# Shaping a nanobody against a C_GCAxxG_C_C family protein

The starting design is a nanobody that lies along an alanine-rich helix of its target, a C_GCAxxG_C_C family protein from Akkermansiaceae. Nothing here is measured in a lab: the structures and the changes in binding are all computed.

Target sequence: MERIEQALATFRQKPLMYNCAQTVCAAFGREDLVESMASCGGGRAPEGTCGALYGAMQVMPEKSAALLAAFVAANGASTCRELKGCNRVPCQECVRRAASILVELGA

Starting nanobody: EVQLVESGGGQVETGGSLRLSCQASGSTSRINLMAWFRQRPGKEREFVATIIISNGKATYGSSVKGRFTISRDNAKSTVYLQMNSLKPEDTAVYYCYALWGLDESWGQGTQVTVSS

Modelled complex:
Amino acid sequence: MERIEQALATFRQKPLMYNCAQTVCAAFGREDLVESMASCGGGRAPEGTCGALYGAMQVMPEKSAALLAAFVAANGASTCRELKGCNRVPCQECVRRAASILVELGA
Amino acid sequence: EVQLVESGGGQVETGGSLRLSCQASGSTSRINLMAWFRQRPGKEREFVATIIISNGKATYGSSVKGRFTISRDNAKSTVYLQMNSLKPEDTAVYYCYALWGLDESWGQGTQVTVSS
Repeated sequence: MERIEQALATFRQKPLMYNCAQTVCAAFGREDLVESMASCGGGRAPEGTCGALYGAMQVMPEKSAALLAAFVAANGASTCRELKGCNRVPCQECVRRAASILVELGA
Repeated sequence: EVQLVESGGGQVETGGSLRLSCQASGSTSRINLMAWFRQRPGKEREFVATIIISNGKATYGSSVKGRFTISRDNAKSTVYLQMNSLKPEDTAVYYCYALWGLDESWGQGTQVTVSS
């Protein structure tokens, strides 16, 4: 819970202006991944994947299938286009959900 | 332990249909969700569809939405993937997946080939 709340508090805040992927990685102590995630916001992650989900998959790559399946089951989609469009899931909720699933999986 | 066995793969022409089955055995009461993933030639494994076992809620990847339907038969511990309007880009090995507690299980994979 504390990590999830910290992620939400820092998401898109000055001075860092972290995107969804950077926020998730930073919240789970993976500052080493933050720079590489700079290009993964706004639907630019591979295959248009949600940045929050993609960042979580980099935190626990061995559980990528579980993260994806659980995220899609909860939010209805895995891509930014679909989440923002048809499912109307805001980026803040994507960060919350991805972080929650990471905690549940033992991250 | 949860074990998964896929069946129903094969060869079909563009526009055709196939139905995949995945039967779960073992600790099936622990299964939270089941899903289908696929691996296209030269590509990484990608999500296709998932279903929450307790309530039947289904969710689909964007490339298959409207063409594929995942469903369940809890009495048989089986999920299905009905694949309609198949395209050559649907050619892949399809893997059944189960998340049970904190653990995951994969099937052996079944080949689907869509000829043009």

Residues are numbered sequentially along each chain, not by an antibody scheme, and all mutations are in the nanobody. Its framework residues Phe37, Phe47 and Trp106 together cover target Ala65, Leu68 and Val72. Leu33 in CDR1 meets target Ala69, CDR2 gathers around Ala73, and CDR3 reaches toward Lys63 and Ala66. The nanobody's Lys65 forms a salt bridge with target Glu82.

## 1. What do L102D and E104I do?

In CDR3, Leu102 hydrogen-bonds through its backbone to target Lys63, while Glu104 grazes target Glu62, Lys63, Ala65 and Ala66. Predicted binding is far weaker, and the candidate has no reliable placement. Aspartate may be unwelcome near the target's own Glu104, but either mutation could be responsible.

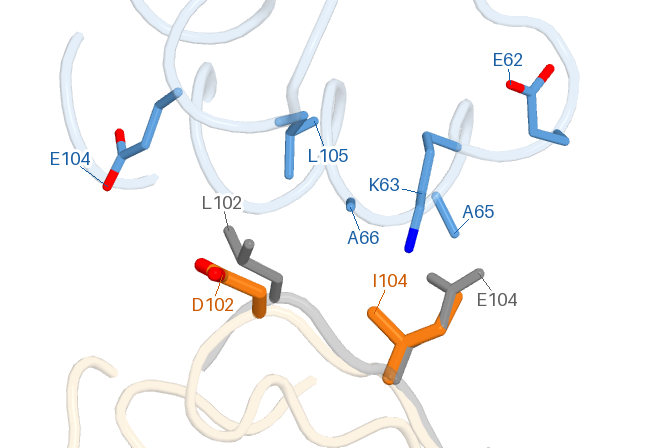
L102D and E104I overlaid on the earlier pose near target Lys63 and Glu104, with old side chains gray, new ones orange and target residues blue. Only one of the repeated predictions is pictured each time, with dashes for its possible hydrogen bonds; only those that persist from model to model count as bonds in the text.

## 2. How does Y97R fare with E104D?

Tyr97 in CDR3 rests against target Ala65 and hydrogen-bonds to the backbone of Ala66, near the lightly engaged nanobody Glu104. The candidate ranks far lower, with no dependable pose. Arginine would bring a charge against alanines that cannot offset it, a plausible cause.

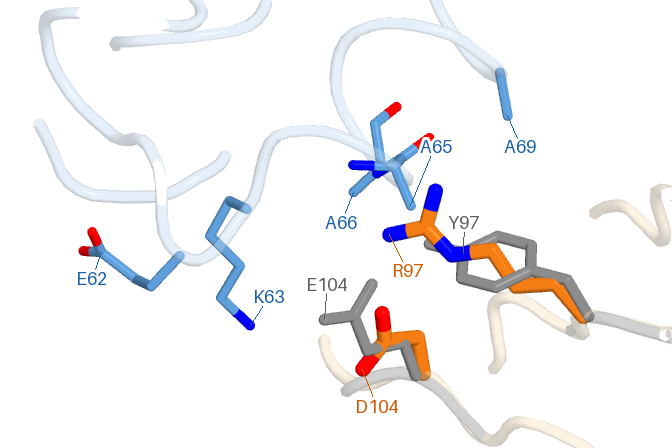
Y97R and E104D overlaid on the earlier pose near target Ala65 and Ala66.

## 3. What about I52L with E104D?

Ile52 in CDR2 contacts target Ala73, and the nanobody's Glu104 skims the start of that helix. Predicted affinity is essentially unchanged, so the starting design remains the running best. Leu52 still meets Ala73, and Asp104 brushes Ala66. Both swaps preserve the chemistry, and this tolerance of aspartate points to Y97R as the trouble in candidate 2.

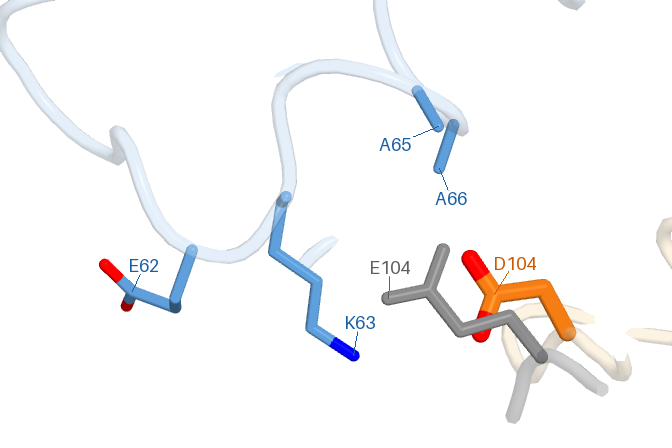
E104D beside target Glu62, Lys63, Ala65 and Ala66.

## 4. What happens with T59P and Y97K?

Thr59 in CDR2 lies against target Val72 and Gly76, and Tyr97 against Ala65. The modelled interaction gets much weaker, and its geometry is uncertain. Proline could distort the nanobody's strand, and lysine could bury a charge; their effects cannot be separated.

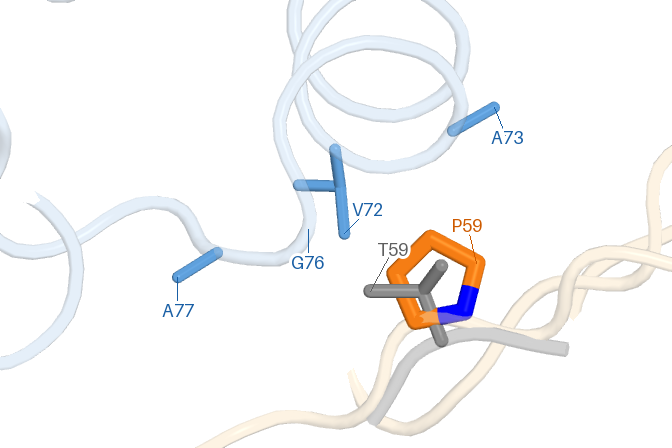
T59P overlaid on the earlier pose near target Val72 and Gly76.

## 5. How do T59M and E104W compare?

These enlarge Thr59, next to target Val72 and Gly76, and the nanobody's Glu104, near Lys63. Predicted affinity decreases sharply, and no convincing complex emerges. Crowding at either site is possible.

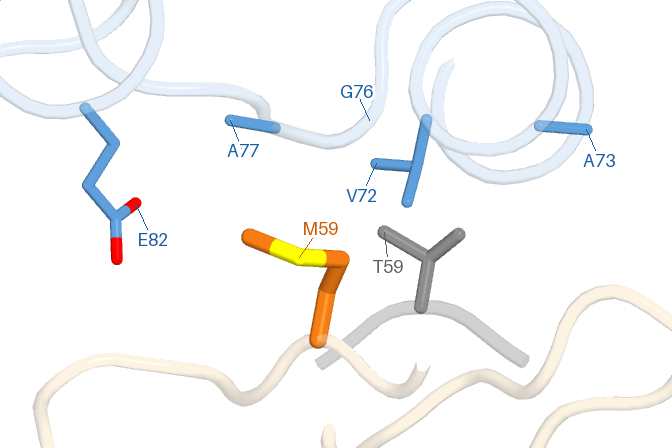
T59M near target Val72, Gly76 and Glu82.

## 6. What comes of Y97M with E104Y?

This pair replaces Tyr97, with its hydrogen bond to target Ala66, and the loosely engaged nanobody Glu104. The candidate ranks about level with the running best and is not kept. Met97 contacts Ala66 without that bond. Tyr104 hydrogen-bonds to the backbone of target Glu62 and leans on Lys63 and Ala66, while Phe37 gains target Ala69. Gains and losses may cancel.

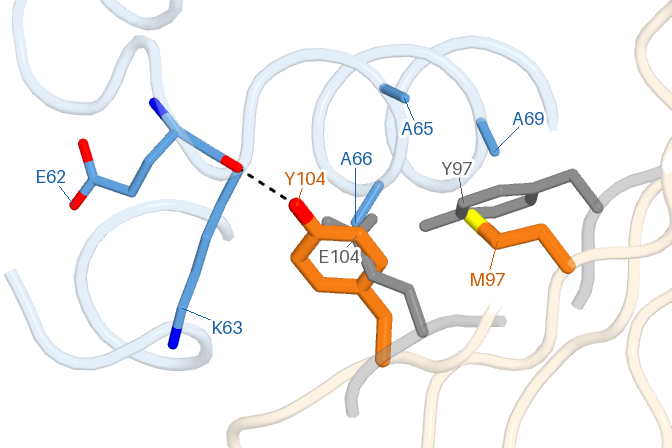
Y97M and E104Y near target Glu62, Lys63 and Ala66.

## 7. What does E104L do alone?

The nanobody's Glu104 makes only glancing contact around target Glu62 and Lys63. With leucine there, predicted binding is much weaker and the pose unreliable. So light a contact hardly explains this. Since aspartate and tyrosine appear in tolerated pairs, the site may need a polar group.

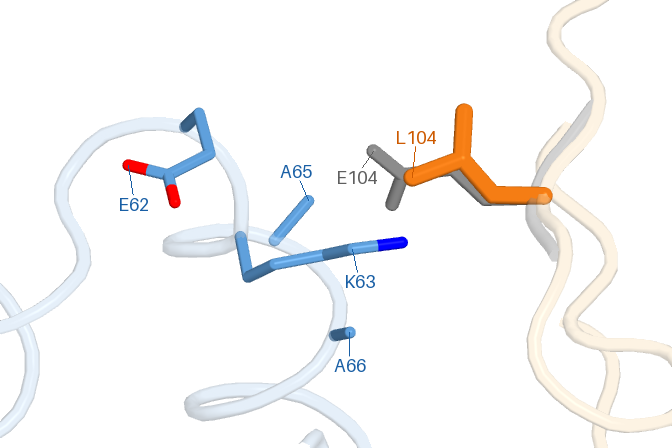
E104L overlaid on the earlier pose near target Glu62 and Lys63.

## 8. And L33Y alone?

Leu33 in CDR1 sits against target Ala69. With tyrosine, the candidate ranks far lower and finds no trustworthy pose. The larger ring may not fit among its present neighbours.

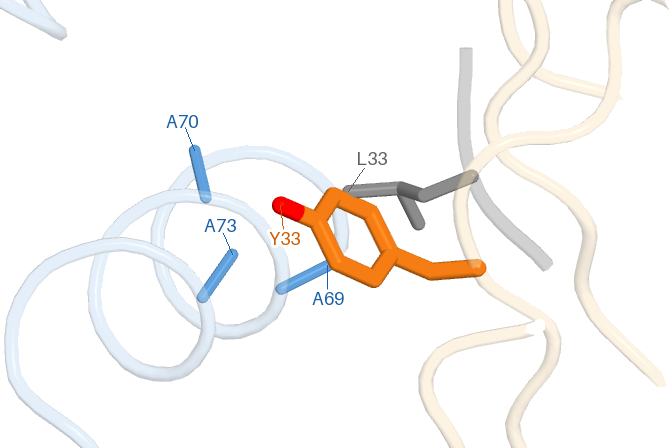
L33Y beside target Ala69, Ala70 and Ala73.

## 9. What if T59I accompanies L33Y?

Leu33 contacts target Ala69, and Thr59 contacts Val72 and Gly76. Again the modelled interaction is far weaker than the running best's, with no settled arrangement. L33Y alone suffices for such a loss, so this says little about isoleucine.

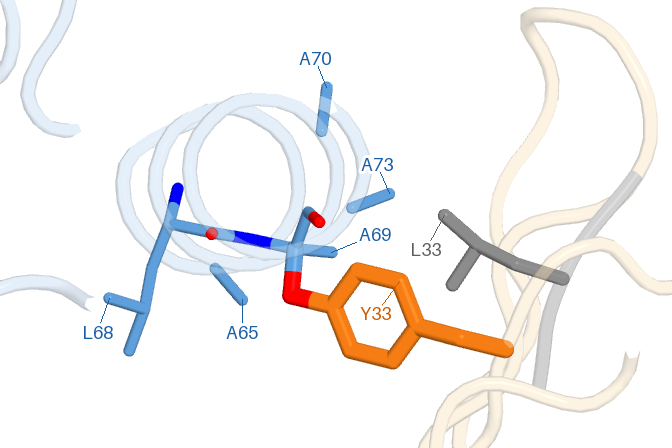
L33Y near target Leu68, Ala69, Ala70 and Ala73.

## 10. What is the effect of Y97E?

Tyr97 supplies a ring against target Ala65 and a hydrogen bond to Ala66. Predicted affinity decreases greatly, leaving the docking uncertain. Glutamate is costly to strip of water and cannot cover alanines as a ring does, which probably explains the loss.

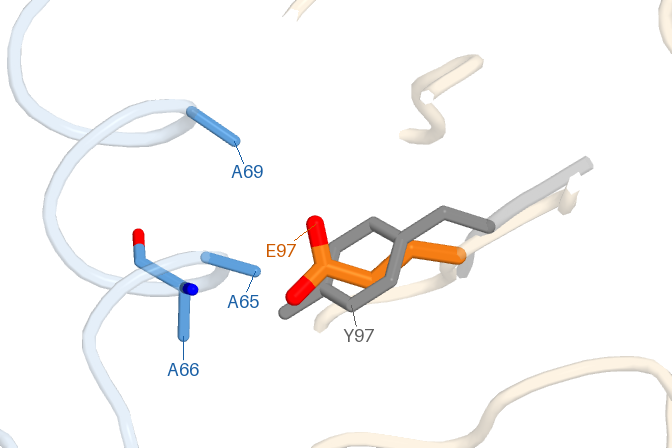
Y97E beside target Ala65, Ala66 and Ala69.

## 11. Where does N32V lead?

Asn32 in CDR1 has no consistent contact with the target. Predicted binding is stronger with valine, and this candidate becomes the running best. Val32 only brushes target Ala73, but Ile52 gains target Val72, and the nanobody's Ser62 backbone hydrogen-bonds to target Glu47. The benefit may be indirect, through how the loops sit.

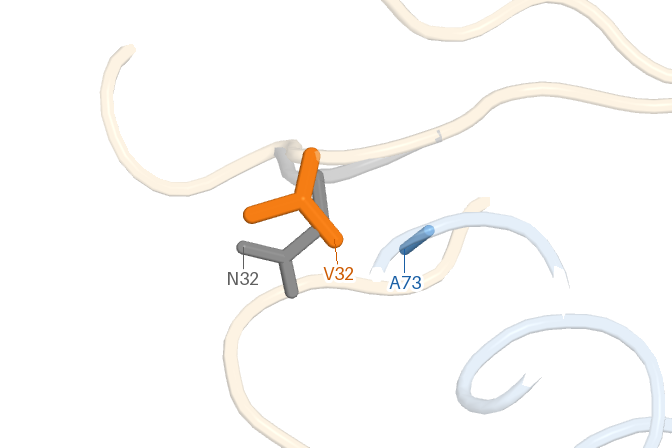
N32V near target Ala73, with the old binder overlaid on the new pose.

## 12. What follows from I52T and L102R?

In the running best, Ile52 touches target Val72 and Ala73, and Leu102 rests on target Glu104. Predicted affinity increases, so both mutations are carried forward.

The pose shifts. Thr52 just grazes Ala73, while Arg102 bonds through its backbone to target Lys63, hydrogen-bonds to the backbone of target Glu104 and lies against Leu105. Leu33 trades Val72 and Ala73 for Ala70, Phe47 picks up Val72, Thr50 picks up Ala73, and Lys57 leaves Gly76. Arginine plausibly suits the exposed carbonyls at a helix end, though neither mutation is tested alone.

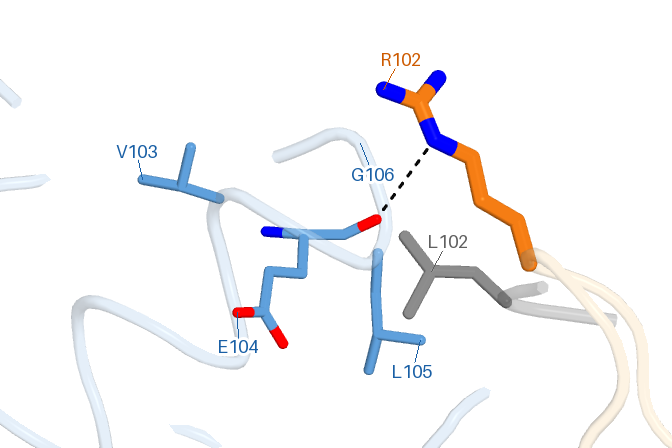
L102R near target Glu104 and Leu105, with the old binder overlaid on the new pose.

## 13. How do R102V and E104H fare?

Arg102 engages target Lys63, Glu104 and Leu105, while the nanobody's Glu104 skims the region around Lys63. This candidate ranks far lower. Val102 retains only the backbone bond to Lys63, and His104 just reaches target Glu62. Losing arginine's reach is a likely cause, although histidine may contribute.

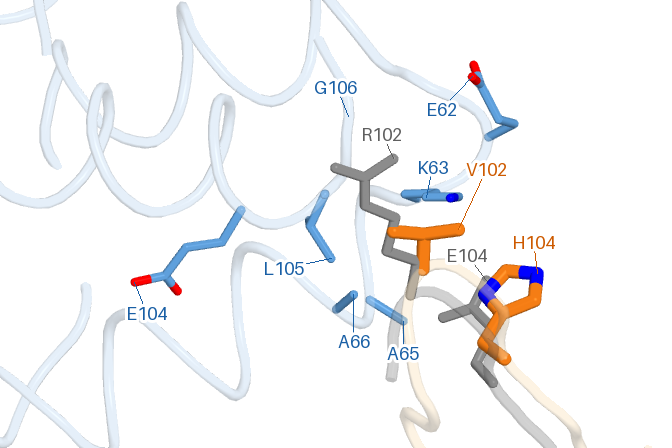
R102V and E104H near target Glu62, Lys63, Glu104 and Leu105.

## 14. What about T50P with Y97N?

Thr50 in CDR2 contacts target Ala73, and Tyr97 holds Ala65 and Ala66. The modelled interaction gets much weaker, without a credible pose. Proline may disrupt the strand, and asparagine offers little nonpolar surface; either could account for it.

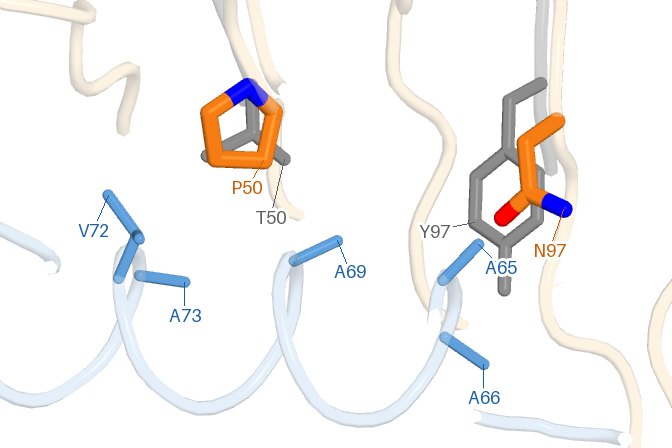
T50P and Y97N near target Ala65, Ala66 and Ala73.

## 15. What do L33W and T50R change?

Leu33 now covers target Ala69 and Ala70, with Thr50 against Ala73. Predicted binding is far weaker, and the placement is unresolved. Two large side chains, one charged, may be too much against this helix face.

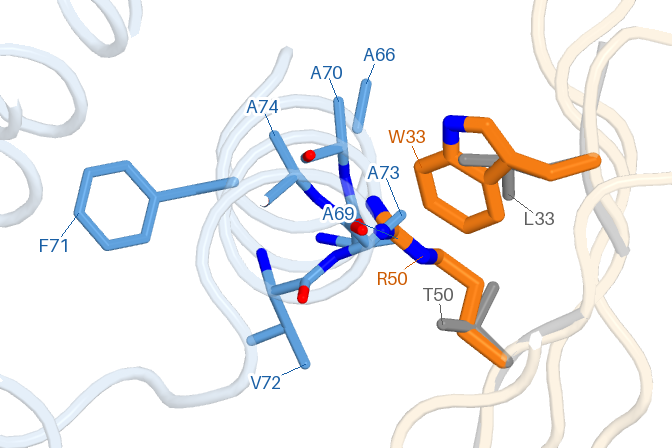
L33W and T50R overlaid on the earlier pose near target Ala69, Ala70 and Ala73.

## 16. What happens when L33Y comes with T59G?

Leu33 meets target Ala69 and Ala70, and Thr59 meets Val72 and Gly76. The candidate ranks higher and becomes the running best. Tyr33 covers Ala70 and Ala73, while Gly59 only skims its former partners. Thr50 gains contact with Ala69 and Val72, plus a hydrogen bond to the Ala69 backbone.

Removing the side chain at 59 may let the helix settle closer. The contrast with candidates 8 and 9 could reflect that extra room, the mutations kept since, or both.

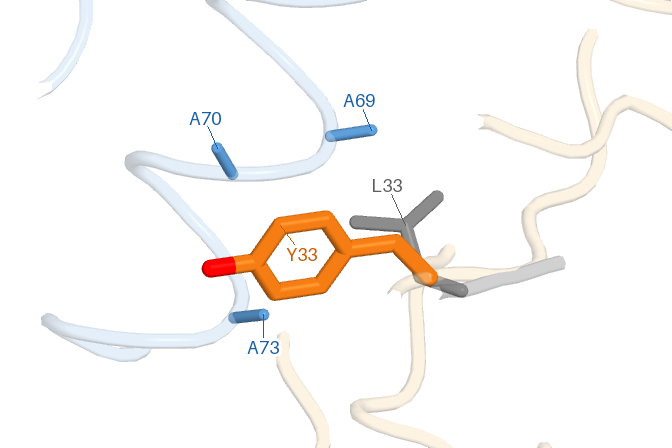
L33Y beside target Ala69, Ala70 and Ala73.

## The resulting design

Candidate 16 is the best overall, carrying N32V, L33Y, I52T, T59G and L102R. Its predicted binding is far stronger than the starting design's, though the modelled interface is only moderately certain.

Final nanobody: EVQLVESGGGQVETGGSLRLSCQASGSTSRIVYMAWFRQRPGKEREFVATITISNGKAGYGSSVKGRFTISRDNAKSTVYLQMNSLKPEDTAVYYCYALWGRDESWGQGTQVTVSS

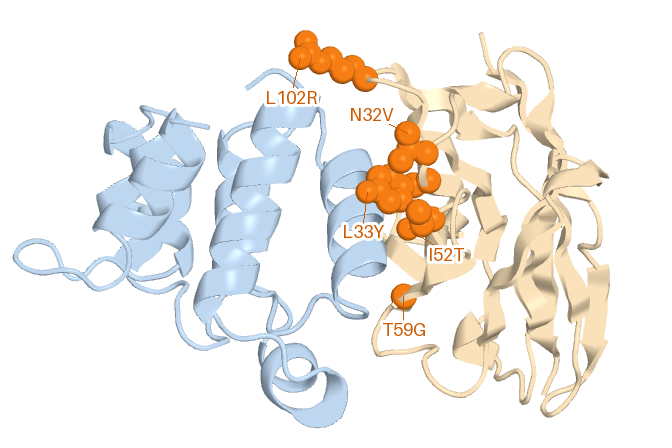
The final complex, with the target pale blue, the nanobody pale orange and side chains that differ from the start as orange spheres.

## What does this target want from a binder?

The predictions favor mostly uncharged cover for the target helix from Ala65 to Ala73. Nanobody Phe37, Phe47, Tyr97, Leu99 and Trp106 provide nonpolar surface, while Thr50, Tyr97 and Lys57 hydrogen-bond to the backbone of target Ala69, Ala66 and Ala74. Valine is preferred to asparagine at 32. Tyrosine at 33 is favored only in the later design, with small residues at 52 and 59, where the nanobody's Tyr60 makes a backbone hydrogen bond with target Gly76.

Charge appears to belong at the edges. Nanobody Arg102 reaches the helix end at target Glu104 and Leu105, nanobody Glu104 pairs with target Lys63, and nanobody Lys65 with target Glu82.

The predictions argue against charge at nanobody position 97 and a purely aliphatic side chain at 104. Proline or added bulk at 50 and 59 also looks risky, though that evidence comes only from paired mutations.